Q: The target is a HEAT domain repeat-containing protein from Microseira wollei.

Target sequence: MGKIGDASAVESLLSSLKDENTDVRRNATYALGKIGNTAAAEALLYALNDPNYNIRITVVAALGEIGNTAAVQALFYALRDESIEVRKSVAYALGKIDNAAAVEVLS

Starting nanobody: QVQLQESGGGLVQAGGSLRLSCAASGSSGSIQLAGWYRQAPGKQRELVAVIFQNITDYADSVKGRFTISRDNAKNTVYLQMDSLRPEDTAVYYCNAFMSGDVDDEYWGQGTQVTVSS

The two are predicted to dock like this:
């Protein structure tokens, strides 16, 4: 799956995010995190509704690695999660994004 | 240790405005991630607004009417509530995660907002 196939890969991984097997869903989440574009972040937004809170935490971590505007918006969506562990993982992911964005702009 | 002090709630007529404030004290860190939640009688608590850096988001029911903001020098978060409706009646809770202490979620005690028709 080269860079040319990224859009096709995201569509395929969206299907894998719906798999009944949690390992398949987890691996799809990791793969989307590696692609790291806006489409991947939007696909991961879907996975924030996964019934398994450990998968939702994995999704939050992947969004933190992507770190773009779409990922931040998806992380805000995850703050509605009933699990404190998911909400804590959101705060952690945003803190990582904040640290990476701390590169000073020359004045 | 960390305490979130809420203020600005009260009784207001429909169409009116209120500004809620949430000041953090008892920590050397600043507010990193903050939000406002609300809970009406008999309903589940819902996220109303959230702010991280200069990025904000809102529940659909309040978009265009509510504005979250913060003053880092005062370690304070605000919720400006305009065009209030009776459906906005709830106890509003400030929520925050502090820089250097993201493992703990902090909540205010809540402030009542009552919007009469």

A: Every structure and outcome here is a computed prediction, and none rests on a binding measurement.

Q: Numbering each chain sequentially, what comes of replacing the binder's Asp57 with Asn in CDR2 and Ser99 with Arg in CDR3?

A: The design scores above the start and becomes the baseline. Asn57 still lies against the target's Phe76 and adds a hydrogen bond to its Gln73, as does the backbone of binder Thr56. Ser99 had no stable partner, whereas the long, positive Arg99 forms a salt bridge with target Asp98. Either replacement could account for the gain.

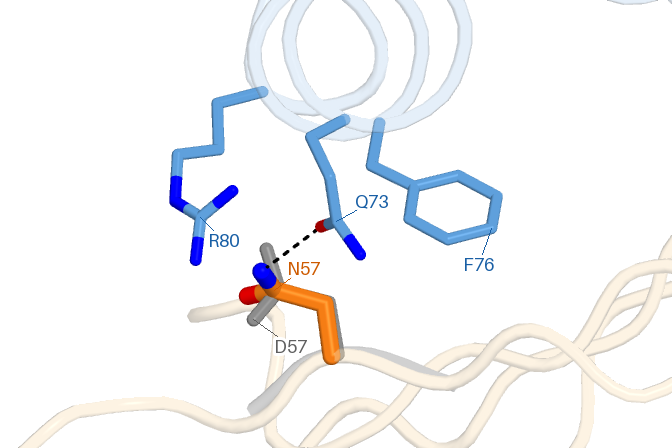
Asp57 to Asn near Gln73, Phe76 and Arg80, with the old side chain gray, the new one orange and target residues blue. Dashes in these pictures mark polar contacts in a single prediction; the text follows the consensus of the predictions, so the two can differ.

Q: What about Leu33 to Val in CDR1, with Asn57 to Val?

A: This scores below the baseline. The shorter Val33 keeps the target's Leu94 but no longer reaches its Leu79. Val57 still meets target Phe76, but its side chain cannot hydrogen bond, and Gln73 loses its links to binder positions 56 and 57.

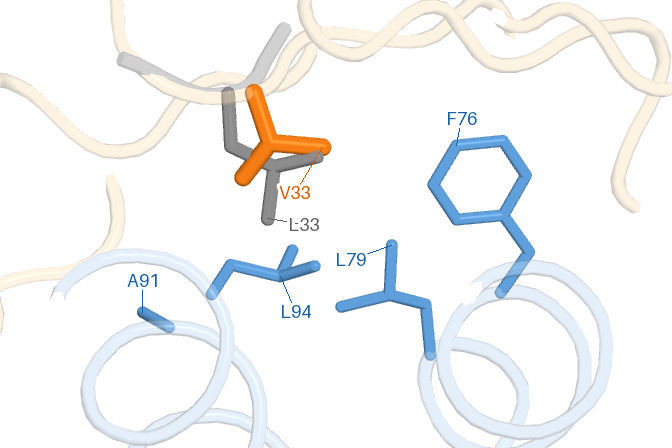
Leu33 to Val, with target Phe76, Leu79, Ala91 and Leu94.

Q: And Leu33 to Phe, Ile55 to Lys and Glu105 to Asn?

A: Together they score below the baseline. Phe33 adds the target's Ala91 to its contacts, and Lys55 in CDR2 adds target Thr69. But Asn105 in CDR3 gives up the salt bridge with target Arg87, and Lys55 brings a charge beside the target's nonpolar Val72 and Phe76. Either may outweigh the added packing.

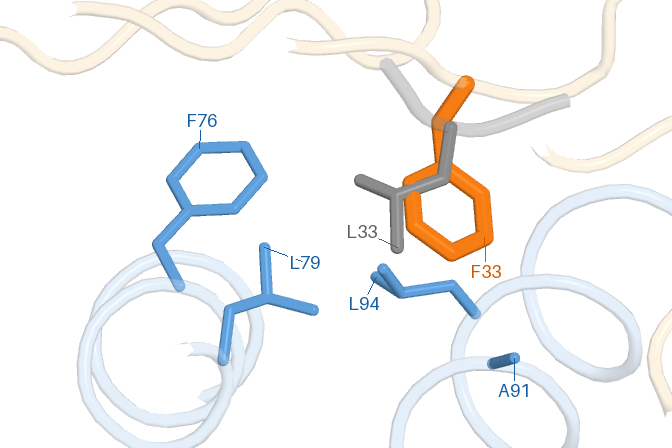
Leu33 to Phe among target Phe76, Leu79, Ala91 and Leu94.

Q: Suppose Leu33 to Phe comes with Phe97 to Leu and Asp103 to Leu in CDR3?

A: The result is again below the baseline. Phe33 now reaches the target's Phe76, but Leu97 keeps only Ala91 where the ring also covered Lys88. Leu103 trades a backbone hydrogen bond to target Lys88 for contact with Tyr92, and binder Glu105 loses its salt bridge. A looser CDR3 is a plausible cause.

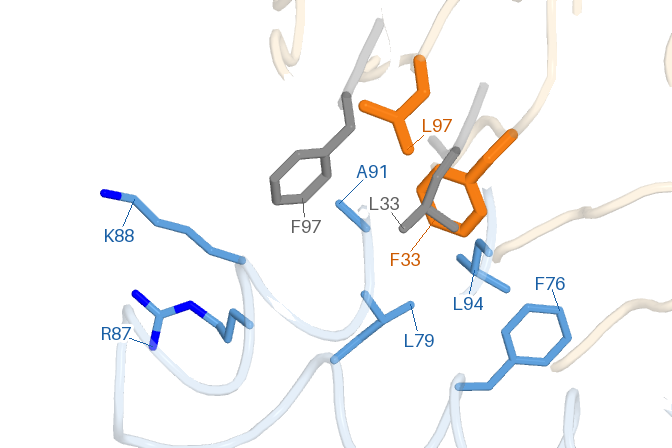
Leu33 to Phe and Phe97 to Leu, with target Phe76, Leu79, Lys88, Ala91 and Leu94.

Q: How do Leu33 to Asp, Phe52 to Trp, Ala59 to Val and Phe97 to Trp fare?

A: They score far below the baseline. No reliable binding arrangement is predicted, so the new contacts are unknown. Leu33 sat against the target's Leu79 and Leu94, and burying a carboxylate there would probably be costly. Larger rings might also crowd the interface, but no single replacement can be blamed.

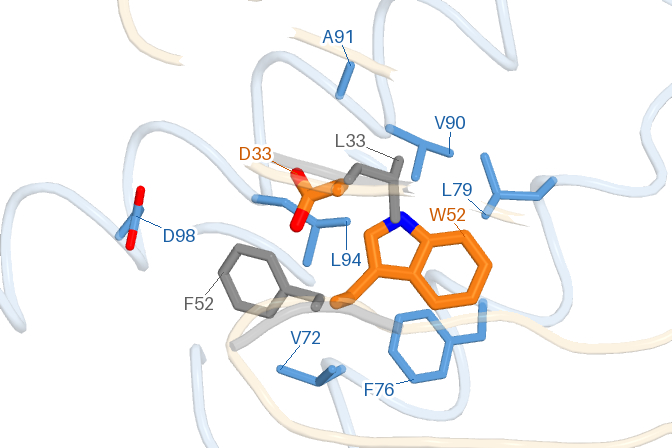
Phe52 to Trp and Leu33 to Asp, overlaid on the earlier design's pose near target Phe76, Leu79 and Leu94.

Q: What happens in CDR2 with Val50 to Ile, Phe52 to Tyr and Asn57 to Tyr?

A: The design scores below the baseline. Ile50 shifts from the target's Phe76 to its Leu79. Tyr52 hydrogen bonds to the backbone of target Leu94 but loses the packing Phe52 had on Ile97 and Asp98. The links to target Gln73 and the binder's Arg99 salt bridge also go, so the new bond seems poor compensation.

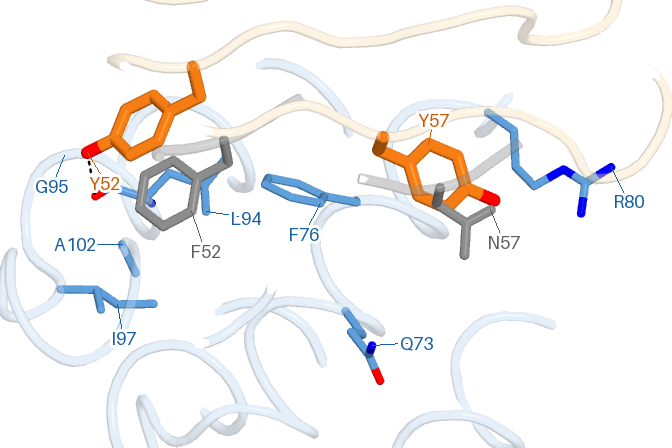
Phe52 to Tyr and Asn57 to Tyr, with target Gln73, Phe76, Leu94 and Ile97.

Q: And Leu33 to Ile, Phe52 to Ile and Arg99 to His?

A: That combination lands far below the baseline. Ile33 exchanges the target's Leu79 for Ala91, and Ile52 no longer reaches target Ile97. His99, shorter than Arg and usually neutral, loses the salt bridge to target Asp98, and binder Gln53 loses its hydrogen bond there too. Stripping that acid of polar partners may add to the cost of losing the ring.

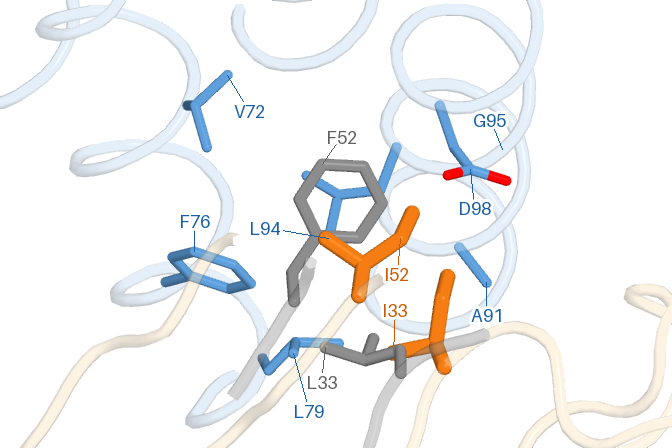
Phe52 to Ile and Leu33 to Ile, with target Phe76, Leu79, Ala91, Leu94 and Asp98.

Q: What about Gln32 to Leu, Leu33 to Ile and Phe97 to Trp?

A: This one scores above the baseline and takes its place. Gln32 in CDR1 only grazed the target, whereas Leu32 settles against its Leu94, Gly95 and Asp98. Ile33 adds target Phe76, and the broader Trp97 adds Arg87 to Lys88 and Ala91. Fuller nonpolar coverage of the helices probably outweighs the backbone hydrogen bond that binder Asp103 loses.

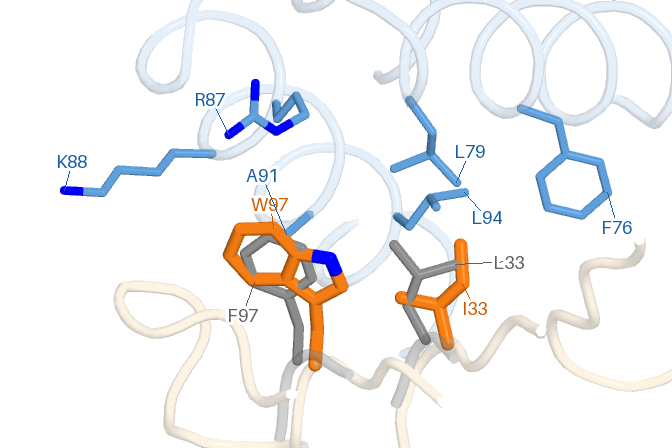
Phe97 to Trp and Leu33 to Ile, with target Phe76, Leu79, Arg87, Lys88, Ala91 and Leu94.

Q: What if Trp97 returns to Phe, alongside Asn57 to Gly?

A: It scores about level with the baseline, which stays. Phe97 covers the same target residues as Trp, suggesting that either ring serves. Gly57 gives up the hydrogen bond to target Gln73 and most contact with Phe76, while binder Tyr37 gains a bond to the backbone of target Leu79. Asn57 therefore looks dispensable in this setting.

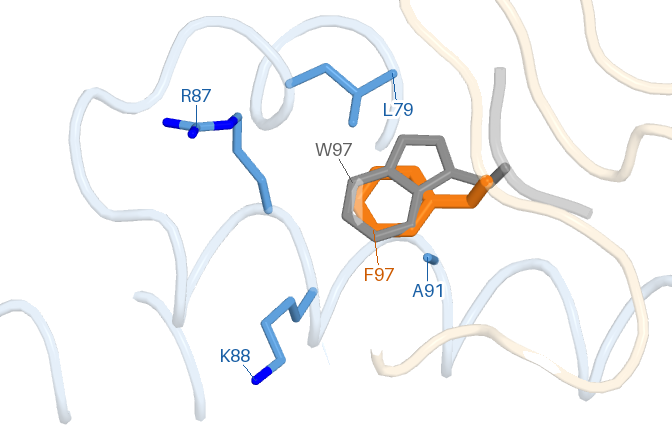
Trp97 to Phe beside target Arg87, Lys88 and Ala91.

Q: And Gln53 to Lys with Val102 to Ile?

A: The score is essentially unchanged, so neither is kept. Lys53 loses the hydrogen bond to the target's Asp98 and, despite its charge, only brushes that residue. Ile102 in CDR3 rests on target Ala91 and Tyr92 just as Val did, a conservative exchange on a nonpolar patch.

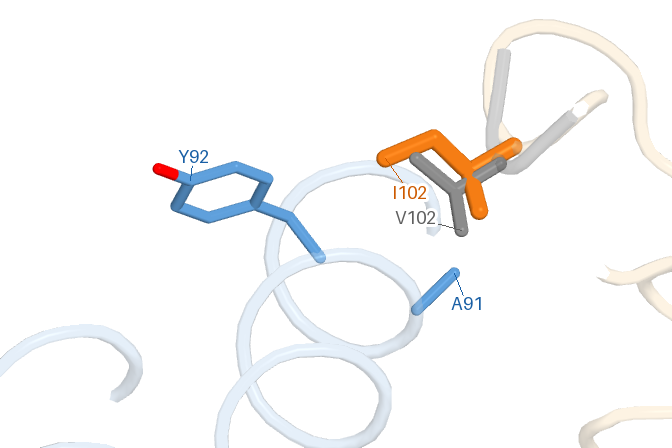
Val102 to Ile against target Ala91 and Tyr92.

Q: How does a design with Val50 to Tyr, Phe52 to Leu, Asn57 to His and Asp103 to Ser do?

A: It scores below the baseline. Tyr50 gains the target's Leu79, but Leu52 falls short of its Ile97, and His57 makes no hydrogen bond to its Gln73. Position 103 has little contact before or after. The loss of the ring at 52 is a reasonable suspect, though it is not isolated.

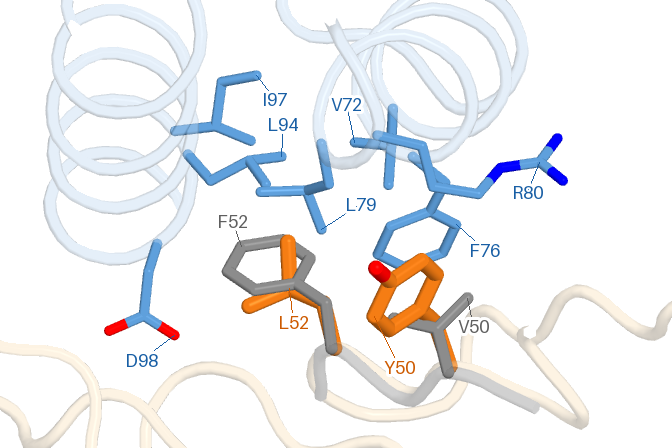
Phe52 to Leu and Val50 to Tyr, with target Val72, Phe76, Leu79, Leu94 and Ile97.

Q: What about Ile55 to Val and Trp97 to Asp?

A: The pair comes in below the baseline. Val55 keeps the target's Val72 and Phe76 and adds Gln73. Asp97 hardly meets the target and forms no salt bridge with its Arg87 or Lys88. Those residues seem better served by a ring lying along their hydrocarbon stems than by a short acid at this position.

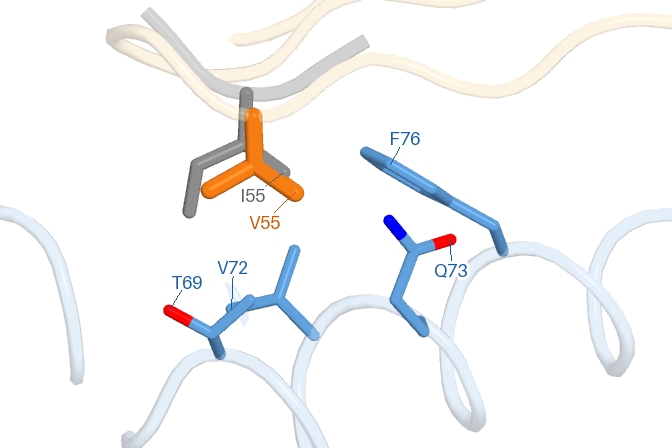
Ile55 to Val near target Thr69, Val72, Gln73 and Phe76.

Q: And Ile51 to Lys, Gln53 to Arg, Met98 to Leu and Val102 to Leu?

A: The design scores above the baseline, and all four are carried forward. Arg53 turns a hydrogen bond with the target's Asp98 into a salt bridge, joining binder Arg99 there. Leu102 keeps target Ala91 and Tyr92, and binder Glu105 gains contact with target Ile84. Binder positions 51 and 98 have little or no contact either way. The new salt bridge is the most visible explanation, but the credit cannot be separated.

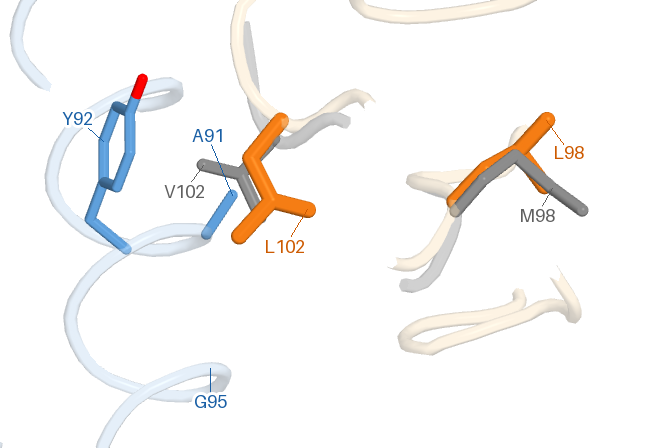
Val102 to Leu and Met98 to Leu, with target Ala91, Tyr92 and Gly95.

Q: What follows from Leu32 to Phe, Phe52 to Ala, Asn57 to Asp and Leu102 to Arg?

A: The score drops far below the baseline. Ala52 loses nearly all the packing that stretched from the target's Val72 and Phe76 to its Leu94, Ile97 and Asp98. Arg102 leaves target Ala91 and Tyr92, Phe32 keeps only Gly95, and Asp57 drops the bond to Gln73. Uncovering both nonpolar patches probably explains much of the fall.

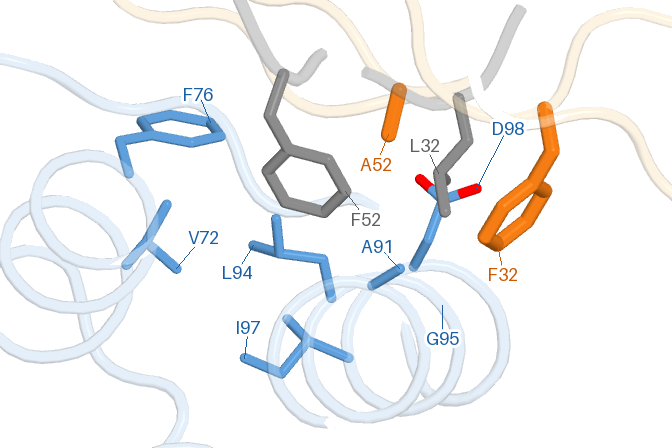
Phe52 to Ala and Leu32 to Phe, with target Val72, Phe76, Leu94, Gly95, Ile97 and Asp98.

Q: And Val50 to Phe, Arg99 to Tyr and Leu102 to Ser?

A: These also score far below the baseline. Phe50 extends from the target's Phe76 to its Leu79 and Arg80, but Tyr99 offers target Asp98 only a neutral hydrogen bond and packing in place of a salt bridge. Small, polar Ser102 loses target Tyr92, as does binder Asp103, which had hydrogen bonded to it. The CDR3 losses appear to dominate.

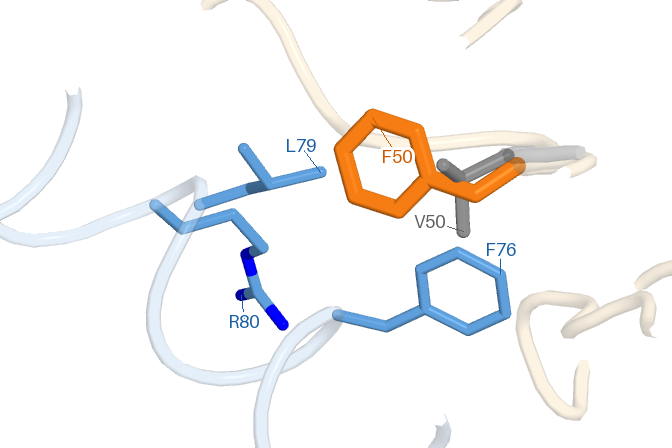
Val50 to Phe beside target Phe76, Leu79 and Arg80.

Q: What about Ile33 to Val with Thr56 to Asp?

A: They score about the same as the baseline and are not adopted. Val33 loses the target's Ala91 but keeps Leu94, which binder Leu32 now also touches. Asp56 retains the hydrogen bond to target Gln73, likely because that bond uses the binder's backbone and depends little on the side chain.

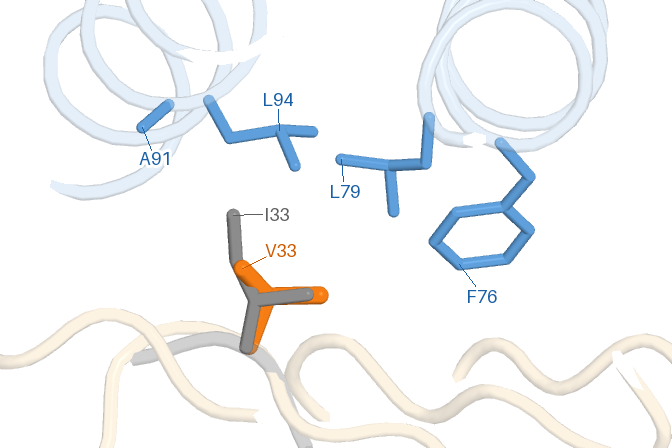
Ile33 to Val, with target Phe76, Leu79, Ala91 and Leu94.

Q: And Phe52 to Tyr, Ile55 to Phe, Thr56 to His and Leu102 to Glu?

A: This design scores far below the baseline. Tyr52 gains hydrogen bonds to the target backbone at Leu94 and Asp98 but again loses Ile97. Phe55 adds target Thr69, while His56 loses the bond to Gln73. Glu102 still touches target Ala91 and Tyr92, but puts a charge on that nonpolar patch, and binder Asp103 loses its bond to Tyr92. The contacts alone do not explain so large a drop.

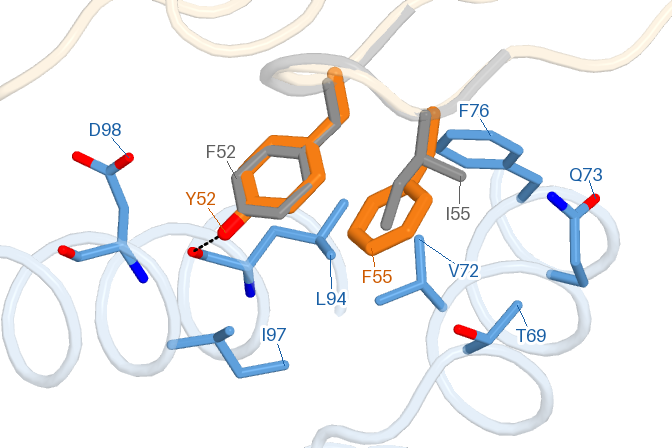
Phe52 to Tyr and Ile55 to Phe, with target Thr69, Val72, Phe76, Leu94, Ile97 and Asp98.

Q: Which design is best overall?

A: The baseline that last gained Lys51, Arg53, Leu98 and Leu102. It also carries Leu32, Ile33, Asn57, Trp97 and Arg99, and scores far above the start, with a confidently predicted interface.

Final sequence: QVQLQESGGGLVQAGGSLRLSCAASGSSGSILIAGWYRQAPGKQRELVAVKFRNITNYADSVKGRFTISRDNAKNTVYLQMDSLRPEDTAVYYCNAWLRGDLDDEYWGQGTQVTVSS

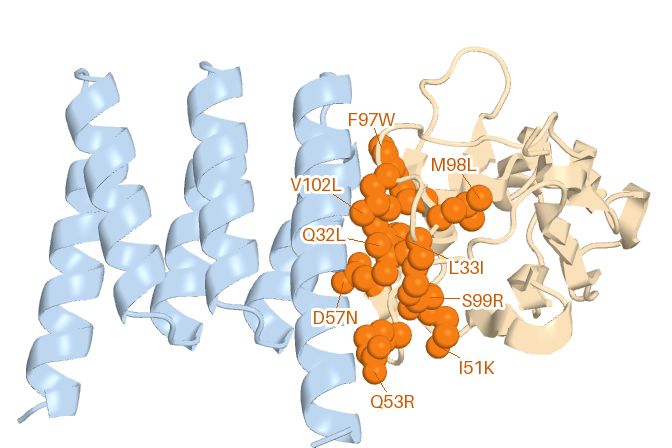
The final complex, with the target pale blue, the binder pale orange and side chains that differ from the start as orange spheres.

Q: What does this target want from a binder?

A: The predictions favor nonpolar cover across its helices, flanked by matching charges, though every inference comes from combined replacements. Binder Phe52 is central, spanning target Val72, Phe76, Leu94 and Ile97, and every design that replaces it scores lower. Around it, the predictions favor Leu at 32 and aliphatic side chains at 33, 50 and 55. Binder position 97 suits Phe or Trp against target Arg87, Lys88 and Ala91, and position 102 suits Val, Ile or Leu against Ala91 and Tyr92.

Among polar contacts, they favor Arg at binder positions 53 and 99 for target Asp98, and Glu105 for target Arg87. Hydrogen bonds from binder positions 56 and 57 to target Gln73 are present in the best design, though the one from Asn57 appears optional.

They argue against acids at binder positions 33 and 97, and charged or small polar residues at 102. Extra bulk at 33, 50 or 55 adds contacts, but never appears in a design that scores above its baseline.